# Exploring a nanobody interface on a SmpA/OmlA lipoprotein

The target is a SmpA/OmlA domain-containing lipoprotein from the bacterial order Cytophagales, and the sequence used here may be just one domain of it. The binder is a 121-residue nanobody.

Target sequence: MRFISKISFCLLLLASSCTPPSSIGGLDLEIWRGDRGACKGQRAALEENLVSVKPGLLGKSSNEIGRLFGAPDIQQLGKRNLKTYIYFLESGPHCTDKKLVSQSKKAVFRFNAVSLLTEINIQQAMPE

Starting nanobody: QVQLVESGGGLVQAGGSLRLSCAASGYTSSIVVVGWFRQAPGKEREGVAAMRLSDDLPLYADSVKGRFTISRDKGKNTVYLQMDSLKPEDTATYYCAAMEVTRSGTAKYHWGQGTQVTVSS

Co-folded model of the target and the binder:
């Protein structure tokens, strides 16, 4: 009874958090999450799909974005101490040395003070 | 046109409570979040609490977690902010805001007129 109860309890806890979605609106999130820093060169092909789903992403929490897209390649506190997630779309110097400044194309996700996504910009300069 | 009207502000002693109301009209399907911002004199307006309309998910700024509760009466089209354990630092004009997502994927805010909350020590 104790052994069976412990197994059941662990399974219930794991089921509540186990599987991130495989896609959102045609964007392949498994490929996205598997290409950290865009260093396998796969995220570039997903840019058009990201742009198309962008309106449906606004209003998601930073935790939801992290579950969908995986850990950001760079996480910053921007102006007014607001959270920013950066996902590279193209490989670059950051793939060999994460300390290197990279001007590779990136998606910049900006959150407000209650951690809701309010902006996604695709740019090639370092975010502010 | 989205219209937001706040009420329920006032003067309260530290440790006290207030409940703000935001009566809304003219919502469109592109309005995805309704919530509360505040602005103290000489400071920038900051987000306090928000409710996502699709699933009633509440979200809070760290400074108010555990003290403030956002809720909604869908039948009255009204969003509430219950503010408990008030501190002098909570003194501000509180604004109801609705976030619209445009077709281009940008956020556009609609604002109420604001209601004053003053917390005396």
């Amino acid at each position: 009874m104790r052994f069976i109860s412990k197994i059941s309890f662990c399974l219930l806890l794991l089921a509540s958090s186990c599987t991130p979605p495989s896609s959102i609106g045609g964007l392949d999130l498994e490929i996205w999450r598997g290409d950290r820093g865009a260093c396998k060169g796969q995220r570039a092909a997903l840019e058009e799909n990201l742009v198309s789903v962008k309106p449906g992403l606004l209003g998601k929490s930073s935790n939801e974005i992290g579950r969908l897209f995986g850990a950001p390649d760079i996480q910053q506190l921007g102006k007014r101490n607001l959270k920013t997630y950066i996902y590279f779309l193209e490989s670059g110097p950051h793939c060999t040395d994460k300390k290197l400044v990279s001007q590779s194309k990136k998606a910049v996700f900006r959150f407000n003070a209650v951690s809701l996504l309010t902006e996604i910009n695709i740019q090639q300069a370092m975010p502010e | 046109q989205v219209q937001l009207v706040e009420s329920g502000g006032g003067l309260v002693q530290a440790g006290g409570s207030l409940r703000l109301s935001c009566a809304a009209s003219g919502y469109t399907s592109s309005i995805v979040v309704v919530g509360w911002f505040r602005q103290a004199p000489g400071k920038e307006r900051e987000g306090v609490a928000a409710m996502r309309l699709s699933d009633d998910l509440p979200l809070y700024a760290d400074s108010v977690k555990g003290r403030f509760t956002i809720s909604r009466d869908k039948g009255k089209n009204t969003v509430y902010l219950q503010m408990d354990s008030l501190k002098p630092e909570d003194t501000a004009t509180y604004y109801c805001a609705a976030m619209e997502v445009t077709r281009s994927g940008t956020a556009k805010y609609h604002w109420g007129q604001g209601t004053q909350v003053t917390v005396s020590s």

Residues are numbered sequentially along each chain, so nanobody positions do not follow an antibody numbering scheme. Every structure and every change in binding described here comes from computation, not from experiment.

The site joins two stretches of the target. One runs from helical Lys54 and Pro55, through a loop containing Leu58, Gly59 and Ser61, to helical Glu64. The other runs from Asn112 through a short loop into a strand spanning Leu116 to Ile120. Arg80 sits on a separate loop.

In the starting model, the nanobody's Val33 (CDR1) and Leu59 (CDR2) both rest against target Leu116. Arg52, also in CDR2, hydrogen-bonds to the backbone of target Gly59 and forms a salt bridge with Glu64. From CDR3, Val101 meets target Pro55 and Leu58, while Ala107 meets Thr118. Framework residue Glu44 pairs with target Arg80.

Each mutant adds one substitution to the incumbent, the best design up to that point. Headings refer to nanobody residues.

## Leu59 to Tyr

Changing Leu59 to Tyr improves predicted affinity greatly over the starting design. Leucine at this CDR2 position reaches only target Leu116. Tyrosine keeps that contact and extends to Ser61 and Val114.

The longer, flat side chain plausibly covers more of this largely nonpolar patch, while its hydroxyl makes it compatible with a polar rim. This mutant becomes the incumbent.

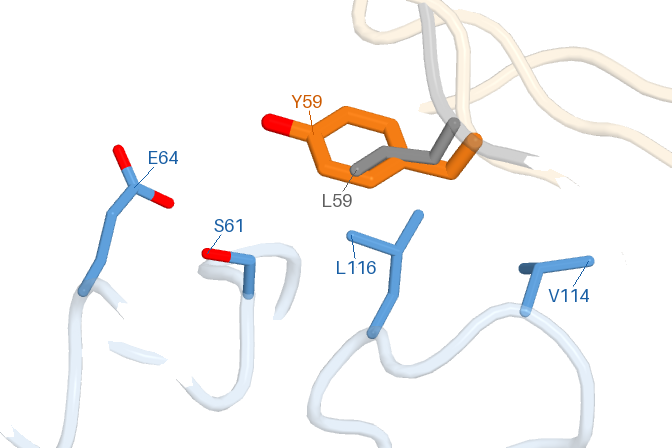
Leu59 to Tyr, with the old side chain in gray, the new one in orange, and target residues Ser61, Glu64, Val114 and Leu116 in blue. In every panel, a dashed line is a polar contact in that particular model; some don't hold up in repeat predictions, and the text doesn't count them.

## Gly105 to Glu

Against the incumbent, Gly105 to Glu likely loses on binding by a wide margin. The CDR3 glycine only grazes target Lys54, Pro55 and Leu58, and with glutamate there the complex cannot be modelled reliably.

A negative charge near Lys54 might look attractive. However, glycine fits tight spaces and adopts backbone angles that other residues resist, and either property could matter here. Gly105 stays.

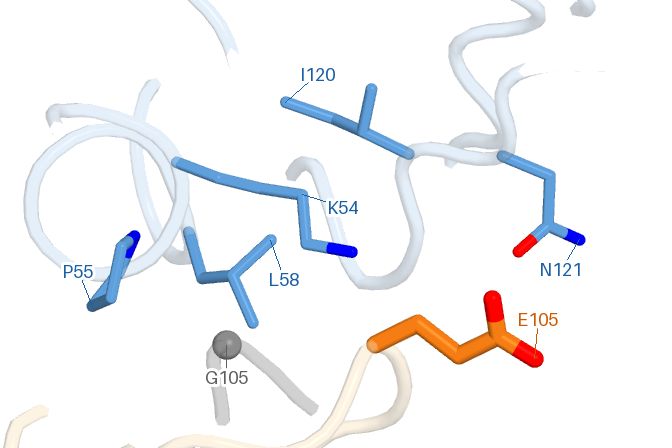
Gly105 to Glu, laid onto the earlier design's pose, with target Lys54, Pro55, Leu58, Ile120 and Asn121.

## Tyr59 to Gly

With Tyr59 changed to Gly, affinity probably sinks far below the incumbent's. The ring that lies across target Ser61, Val114 and Leu116 is gone, and no dependable binding arrangement emerges. Glycine has nothing to cover that surface with and may also loosen CDR2, so the tyrosine is kept.

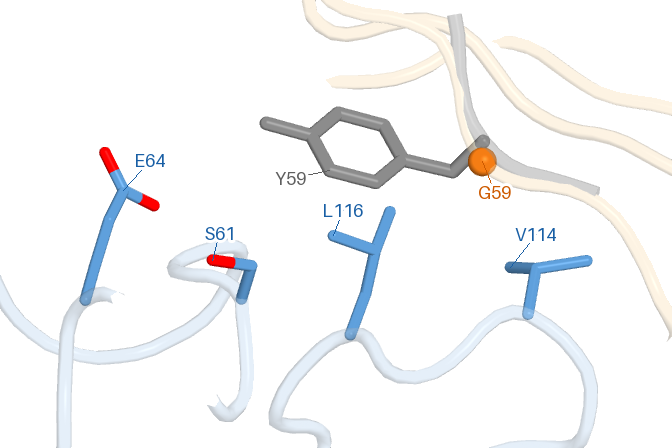
Tyr59 to Gly, superimposed on the earlier design's pose, beside target Ser61, Glu64, Val114 and Leu116.

## Arg52 to Lys

Swapping Arg52 for Lys sharply diminishes predicted affinity versus the incumbent. Lysine preserves the salt bridge with target Glu64 but loses the hydrogen bond to the backbone of Gly59.

Arginine's broad guanidinium group can donate hydrogen bonds in several directions, whereas lysine ends in one compact amino group. Positive charge alone seems insufficient here, and Arg52 remains.

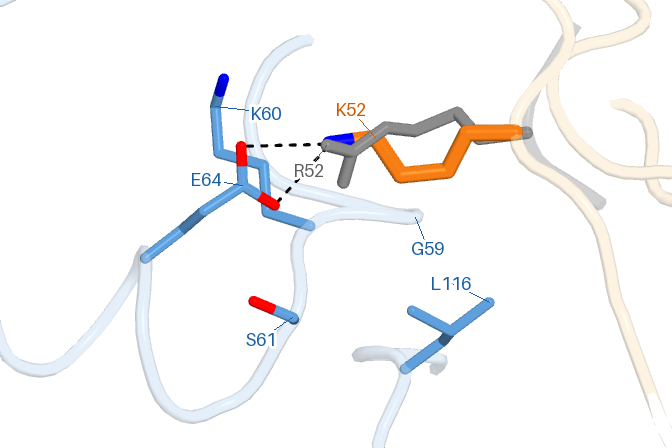
Arg52 to Lys, shown with target Gly59, Lys60, Ser61, Glu64 and Leu116.

## Thr106 to Ser

Thr106 to Ser likely ties with the incumbent on binding. Both versions of this CDR3 residue just brush target Leu58. The methyl group that distinguishes threonine from serine apparently contributes little in this arrangement, and the incumbent keeps its threonine.

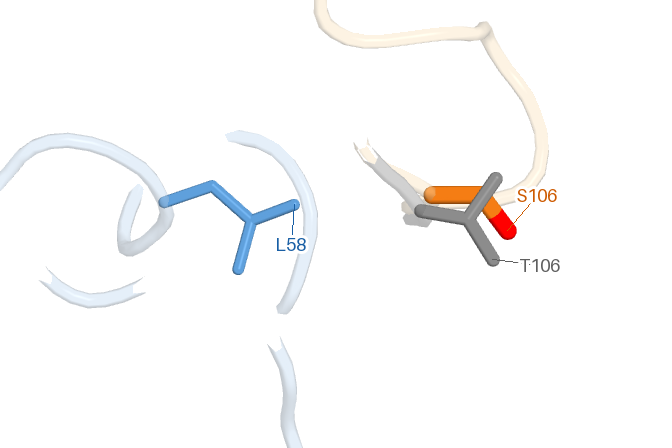
Thr106 to Ser, next to target Leu58.

## Ala107 to Arg

For the Ala107 to Arg mutant, affinity probably falls well below that of the incumbent. Alanine tucks its methyl group against target Thr118, while the arginine version cannot be placed on the target with confidence.

Target Glu119 offers an opposite charge nearby, but that helps only if the side chain fits. The result suggests that CDR3 lies too close to the strand for such a long residue. Ala107 stays.

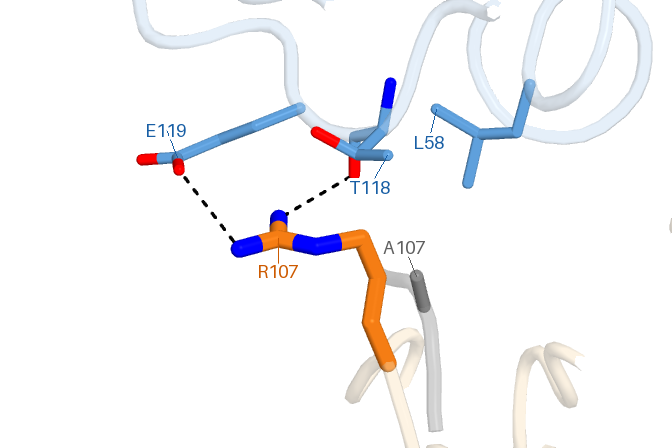
Ala107 to Arg, with target Leu58, Thr118 and Glu119.

## Tyr59 to Lys

Replacing Tyr59 with Lys leaves predicted affinity much lower than the incumbent's. Where tyrosine covers target Ser61, Val114 and Leu116, lysine yields no trustworthy model of the complex.

Lysine has length, but it is narrow, flexible and charged. Taken with leucine and glycine, it suggests that this patch rewards a broad, mostly nonpolar surface. Tyr59 is retained.

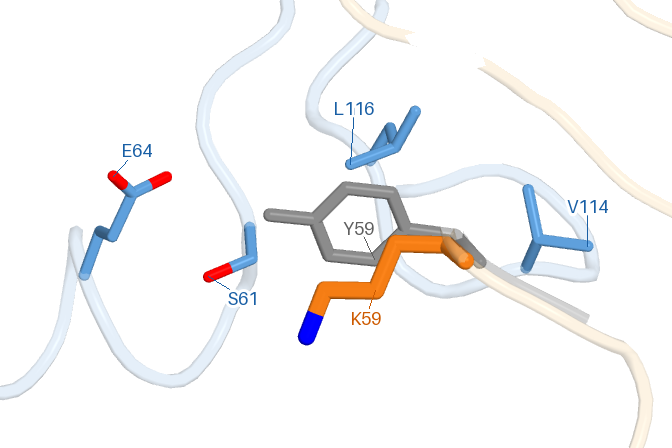
Tyr59 to Lys, among target Ser61, Glu64, Val114 and Leu116.

## Val101 to Phe

Set against the incumbent, Val101 to Phe likely loses heavily on binding. Valine in CDR3 nestles against target Pro55 and Leu58, and the phenylalanine mutant has no convincing docked structure.

Both side chains are hydrophobic, which points to size or shape as the problem. A ring may simply overfill the space beside the target's helix. The valine stays in place.

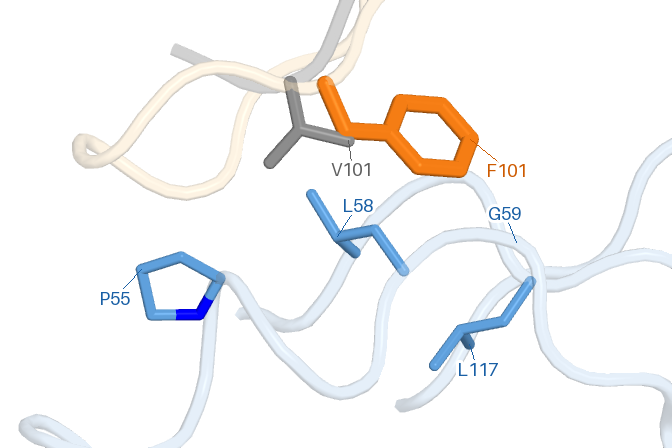
Val101 to Phe, near target Pro55, Leu58, Gly59 and Leu117.

## Arg52 to Gly

The Arg52 to Gly mutant's affinity probably drops far below the incumbent's. Without a side chain, this position can neither pair with target Glu64 nor reach the backbone of Gly59 as arginine does, and the modelled complex becomes unreliable. That fits a role for arginine as a polar anchor, and it is kept.

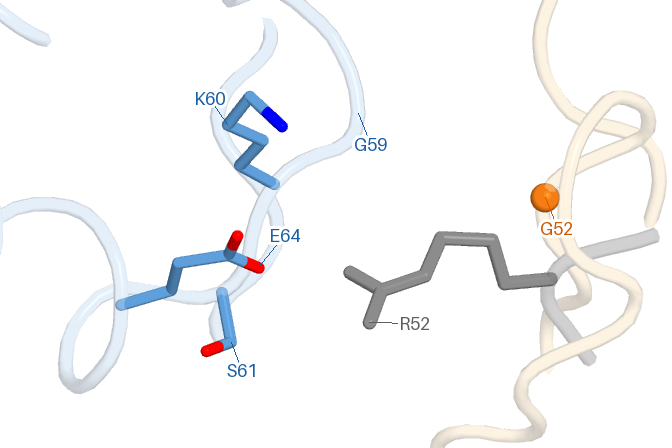
Arg52 to Gly, with target Gly59, Lys60, Ser61 and Glu64.

## Ala50 to Tyr

Changing Ala50 to Tyr cuts predicted affinity steeply relative to the incumbent. This CDR2 alanine makes only glancing contact with target Val114 and Leu116, and the tyrosine version finds no well-defined position on the target.

A light contact does not necessarily mean spare room. The nanobody's Tyr59 already occupies this patch, so another ring could crowd it or push the proteins apart. Ala50 remains.

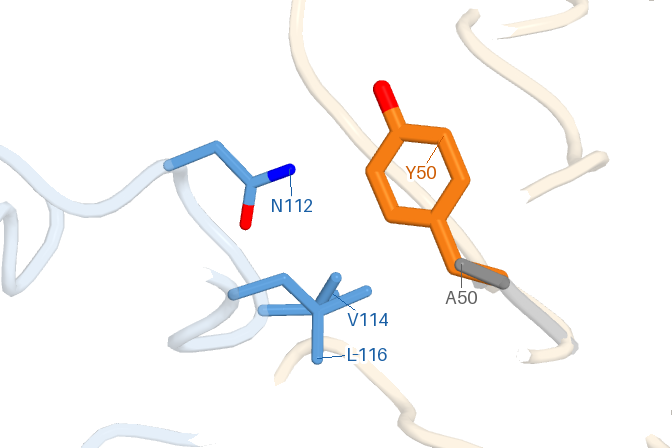
Ala50 to Tyr, alongside target Asn112, Val114 and Leu116.

## Thr106 to Ile

Against the incumbent, Thr106 to Ile likely wins on binding. Threonine only skims target Leu58, whereas isoleucine lies against Glu119 on the strand.

The neighboring contacts change too. The backbone of nanobody Ser104 gains a hydrogen bond to target Lys54, and backbone-to-backbone hydrogen bonds now link Gly105 to target Ile120 and Ala107 to target Thr118. Nanobody Val101, meanwhile, loses contact with Pro55.

This pattern resembles CDR3 pairing with the edge of the target's sheet. Isoleucine favors an extended backbone and, unlike threonine or serine, has a wholly nonpolar side chain that can lie along the carbon stem of glutamate. Together those features may stabilize the pairing. This mutant becomes the incumbent, carrying Tyr59 and Ile106.

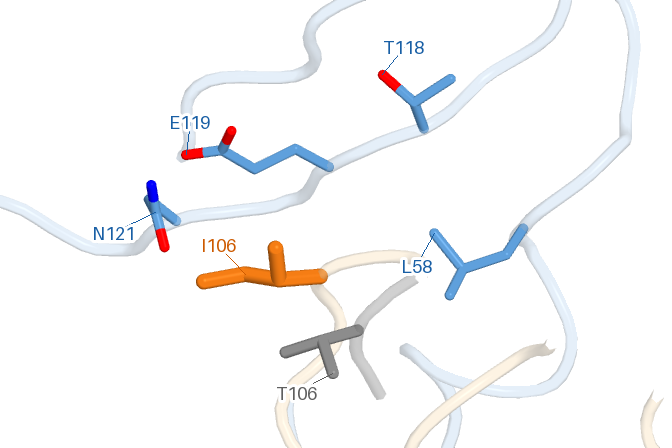
Thr106 to Ile, with target Leu58, Thr118, Glu119 and Asn121.

## Ile106 to Trp

With Ile106 changed to Trp, affinity probably sinks a long way below the incumbent's. Tryptophan gives up the contact with target Glu119 and only grazes Leu58. The hydrogen bonds from nanobody Ser104, Gly105 and Ala107 disappear, while Val101 returns to target Pro55.

The loop essentially reverts to its earlier contacts. Hydrophobicity alone therefore seems inadequate, and isoleucine's compact, branched shape probably matters as well. Ile106 is kept.

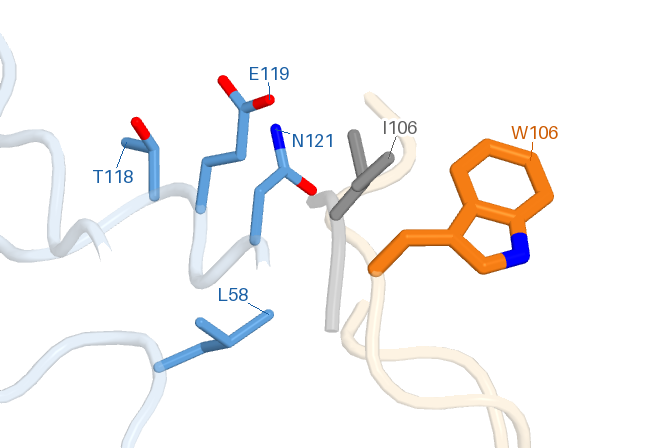
Ile106 to Trp, shown with target Leu58, Thr118, Glu119 and Asn121.

## Arg52 to Tyr

Substituting Tyr for Arg52 greatly reduces predicted affinity versus the incumbent. Arginine bridges target Glu64 and the Gly59 backbone, but tyrosine gives no credible bound model.

Tyrosine can donate a hydrogen bond, though it lacks arginine's charge and flexible reach. Considered with lysine and glycine, it suggests that the position needs charge and hydrogen-bonding geometry together. Arg52 stays.

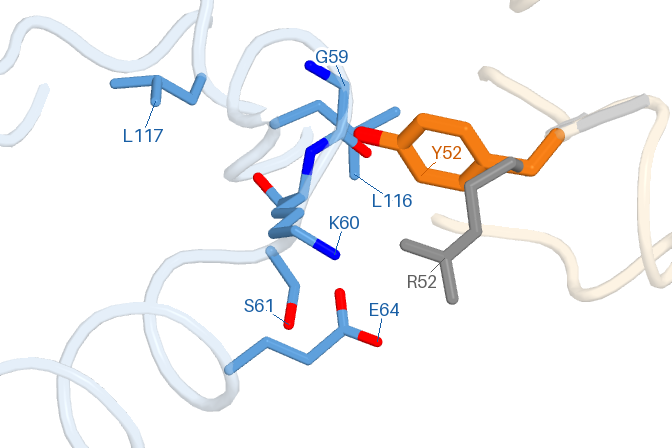
Arg52 to Tyr, placed on the earlier design's pose, with target Gly59, Lys60, Ser61, Glu64, Leu116 and Leu117.

## Gly105 to Leu

Compared with the incumbent, Gly105 to Leu likely loses badly on binding. The glycine now forms a backbone hydrogen bond with target Ile120, and with leucine the binding arrangement becomes uncertain.

Both a charged and a nonpolar replacement fare poorly here. The simplest inference is that the loop needs glycine's small size or its backbone freedom, so Gly105 remains.

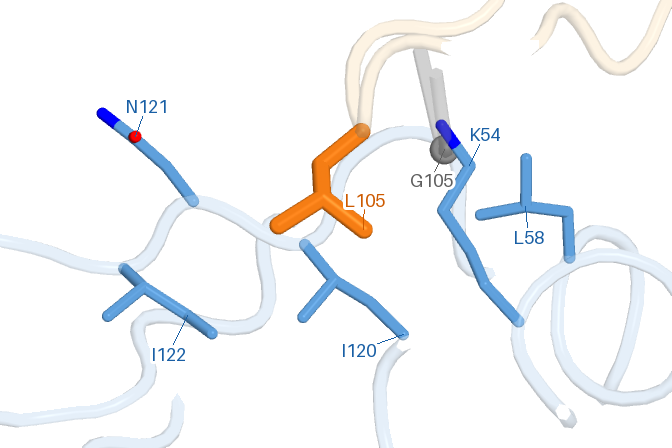
Gly105 to Leu, near target Lys54, Leu58, Ile120, Asn121 and Ile122.

## Val101 to Thr

The Val101 to Thr mutant's affinity probably rises above the incumbent's. Valine in the incumbent contacts only target Leu58, while threonine reaches both Leu58 and Pro55.

Threonine has nearly the same size and branching as valine, so it should fit where phenylalanine apparently does not. The regained Pro55 contact may help, but no hydrogen bond to the target appears for the new hydroxyl, and the contacts do not fully explain the gain. This mutant becomes the incumbent.

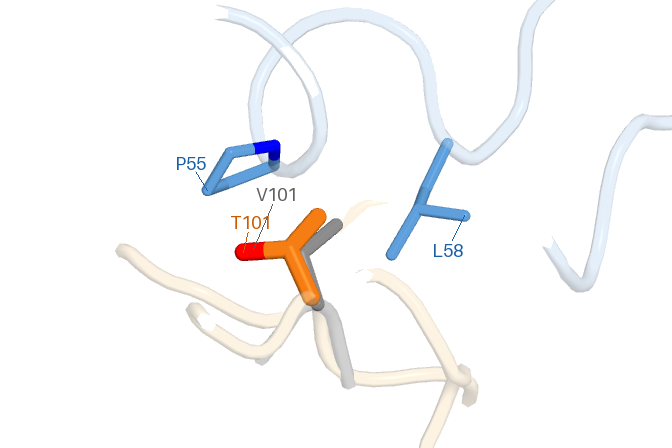
Val101 to Thr, beside target Pro55 and Leu58.

## The resulting design

The best design overall combines Leu59 to Tyr, Thr106 to Ile and Val101 to Thr. It is predicted to bind far better than the starting nanobody, and its interface is modelled with confidence.

Final nanobody: QVQLVESGGGLVQAGGSLRLSCAASGYTSSIVVVGWFRQAPGKEREGVAAMRLSDDLPYYADSVKGRFTISRDKGKNTVYLQMDSLKPEDTATYYCAAMETTRSGIAKYHWGQGTQVTVSS

Around these positions, nanobody Val33 still meets target Leu116, Met99 rests against Leu58, and Tyr109 hydrogen-bonds to Asn112. The original Glu44 salt bridge is absent, and framework Lys43 lies near target Arg80, a potentially unfavorable pairing of like charges.

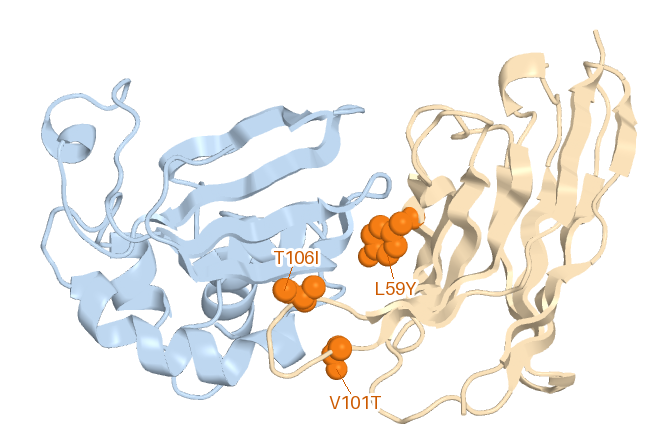
The final complex, with the target in pale blue, the nanobody in pale orange, and side chains that differ from the start as orange spheres.

## What this target wants from a binder

In CDR2, the predictions favor a broad aromatic side chain at position 59, where tyrosine covers target Ser61, Val114 and Leu116. They favor arginine at 52, which engages both Glu64 and the Gly59 backbone. Even lysine is a poor stand-in there.

In CDR3, they favor a loop that pairs with the target's strand from Thr118 to Ile120. That means glycine at 105, a compact, branched hydrophobic residue such as isoleucine at 106, and a small residue such as alanine at 107. Position 101 suits a small, branched side chain against target Pro55 and Leu58, with threonine ahead of valine.

The predictions argue against bulky residues at nanobody positions 50, 101, 105, 106 and 107, and against giving up the ring at 59 or the guanidinium at 52. A nearby opposite charge on the target is not reason enough to put a long, charged side chain into a close-fitting loop.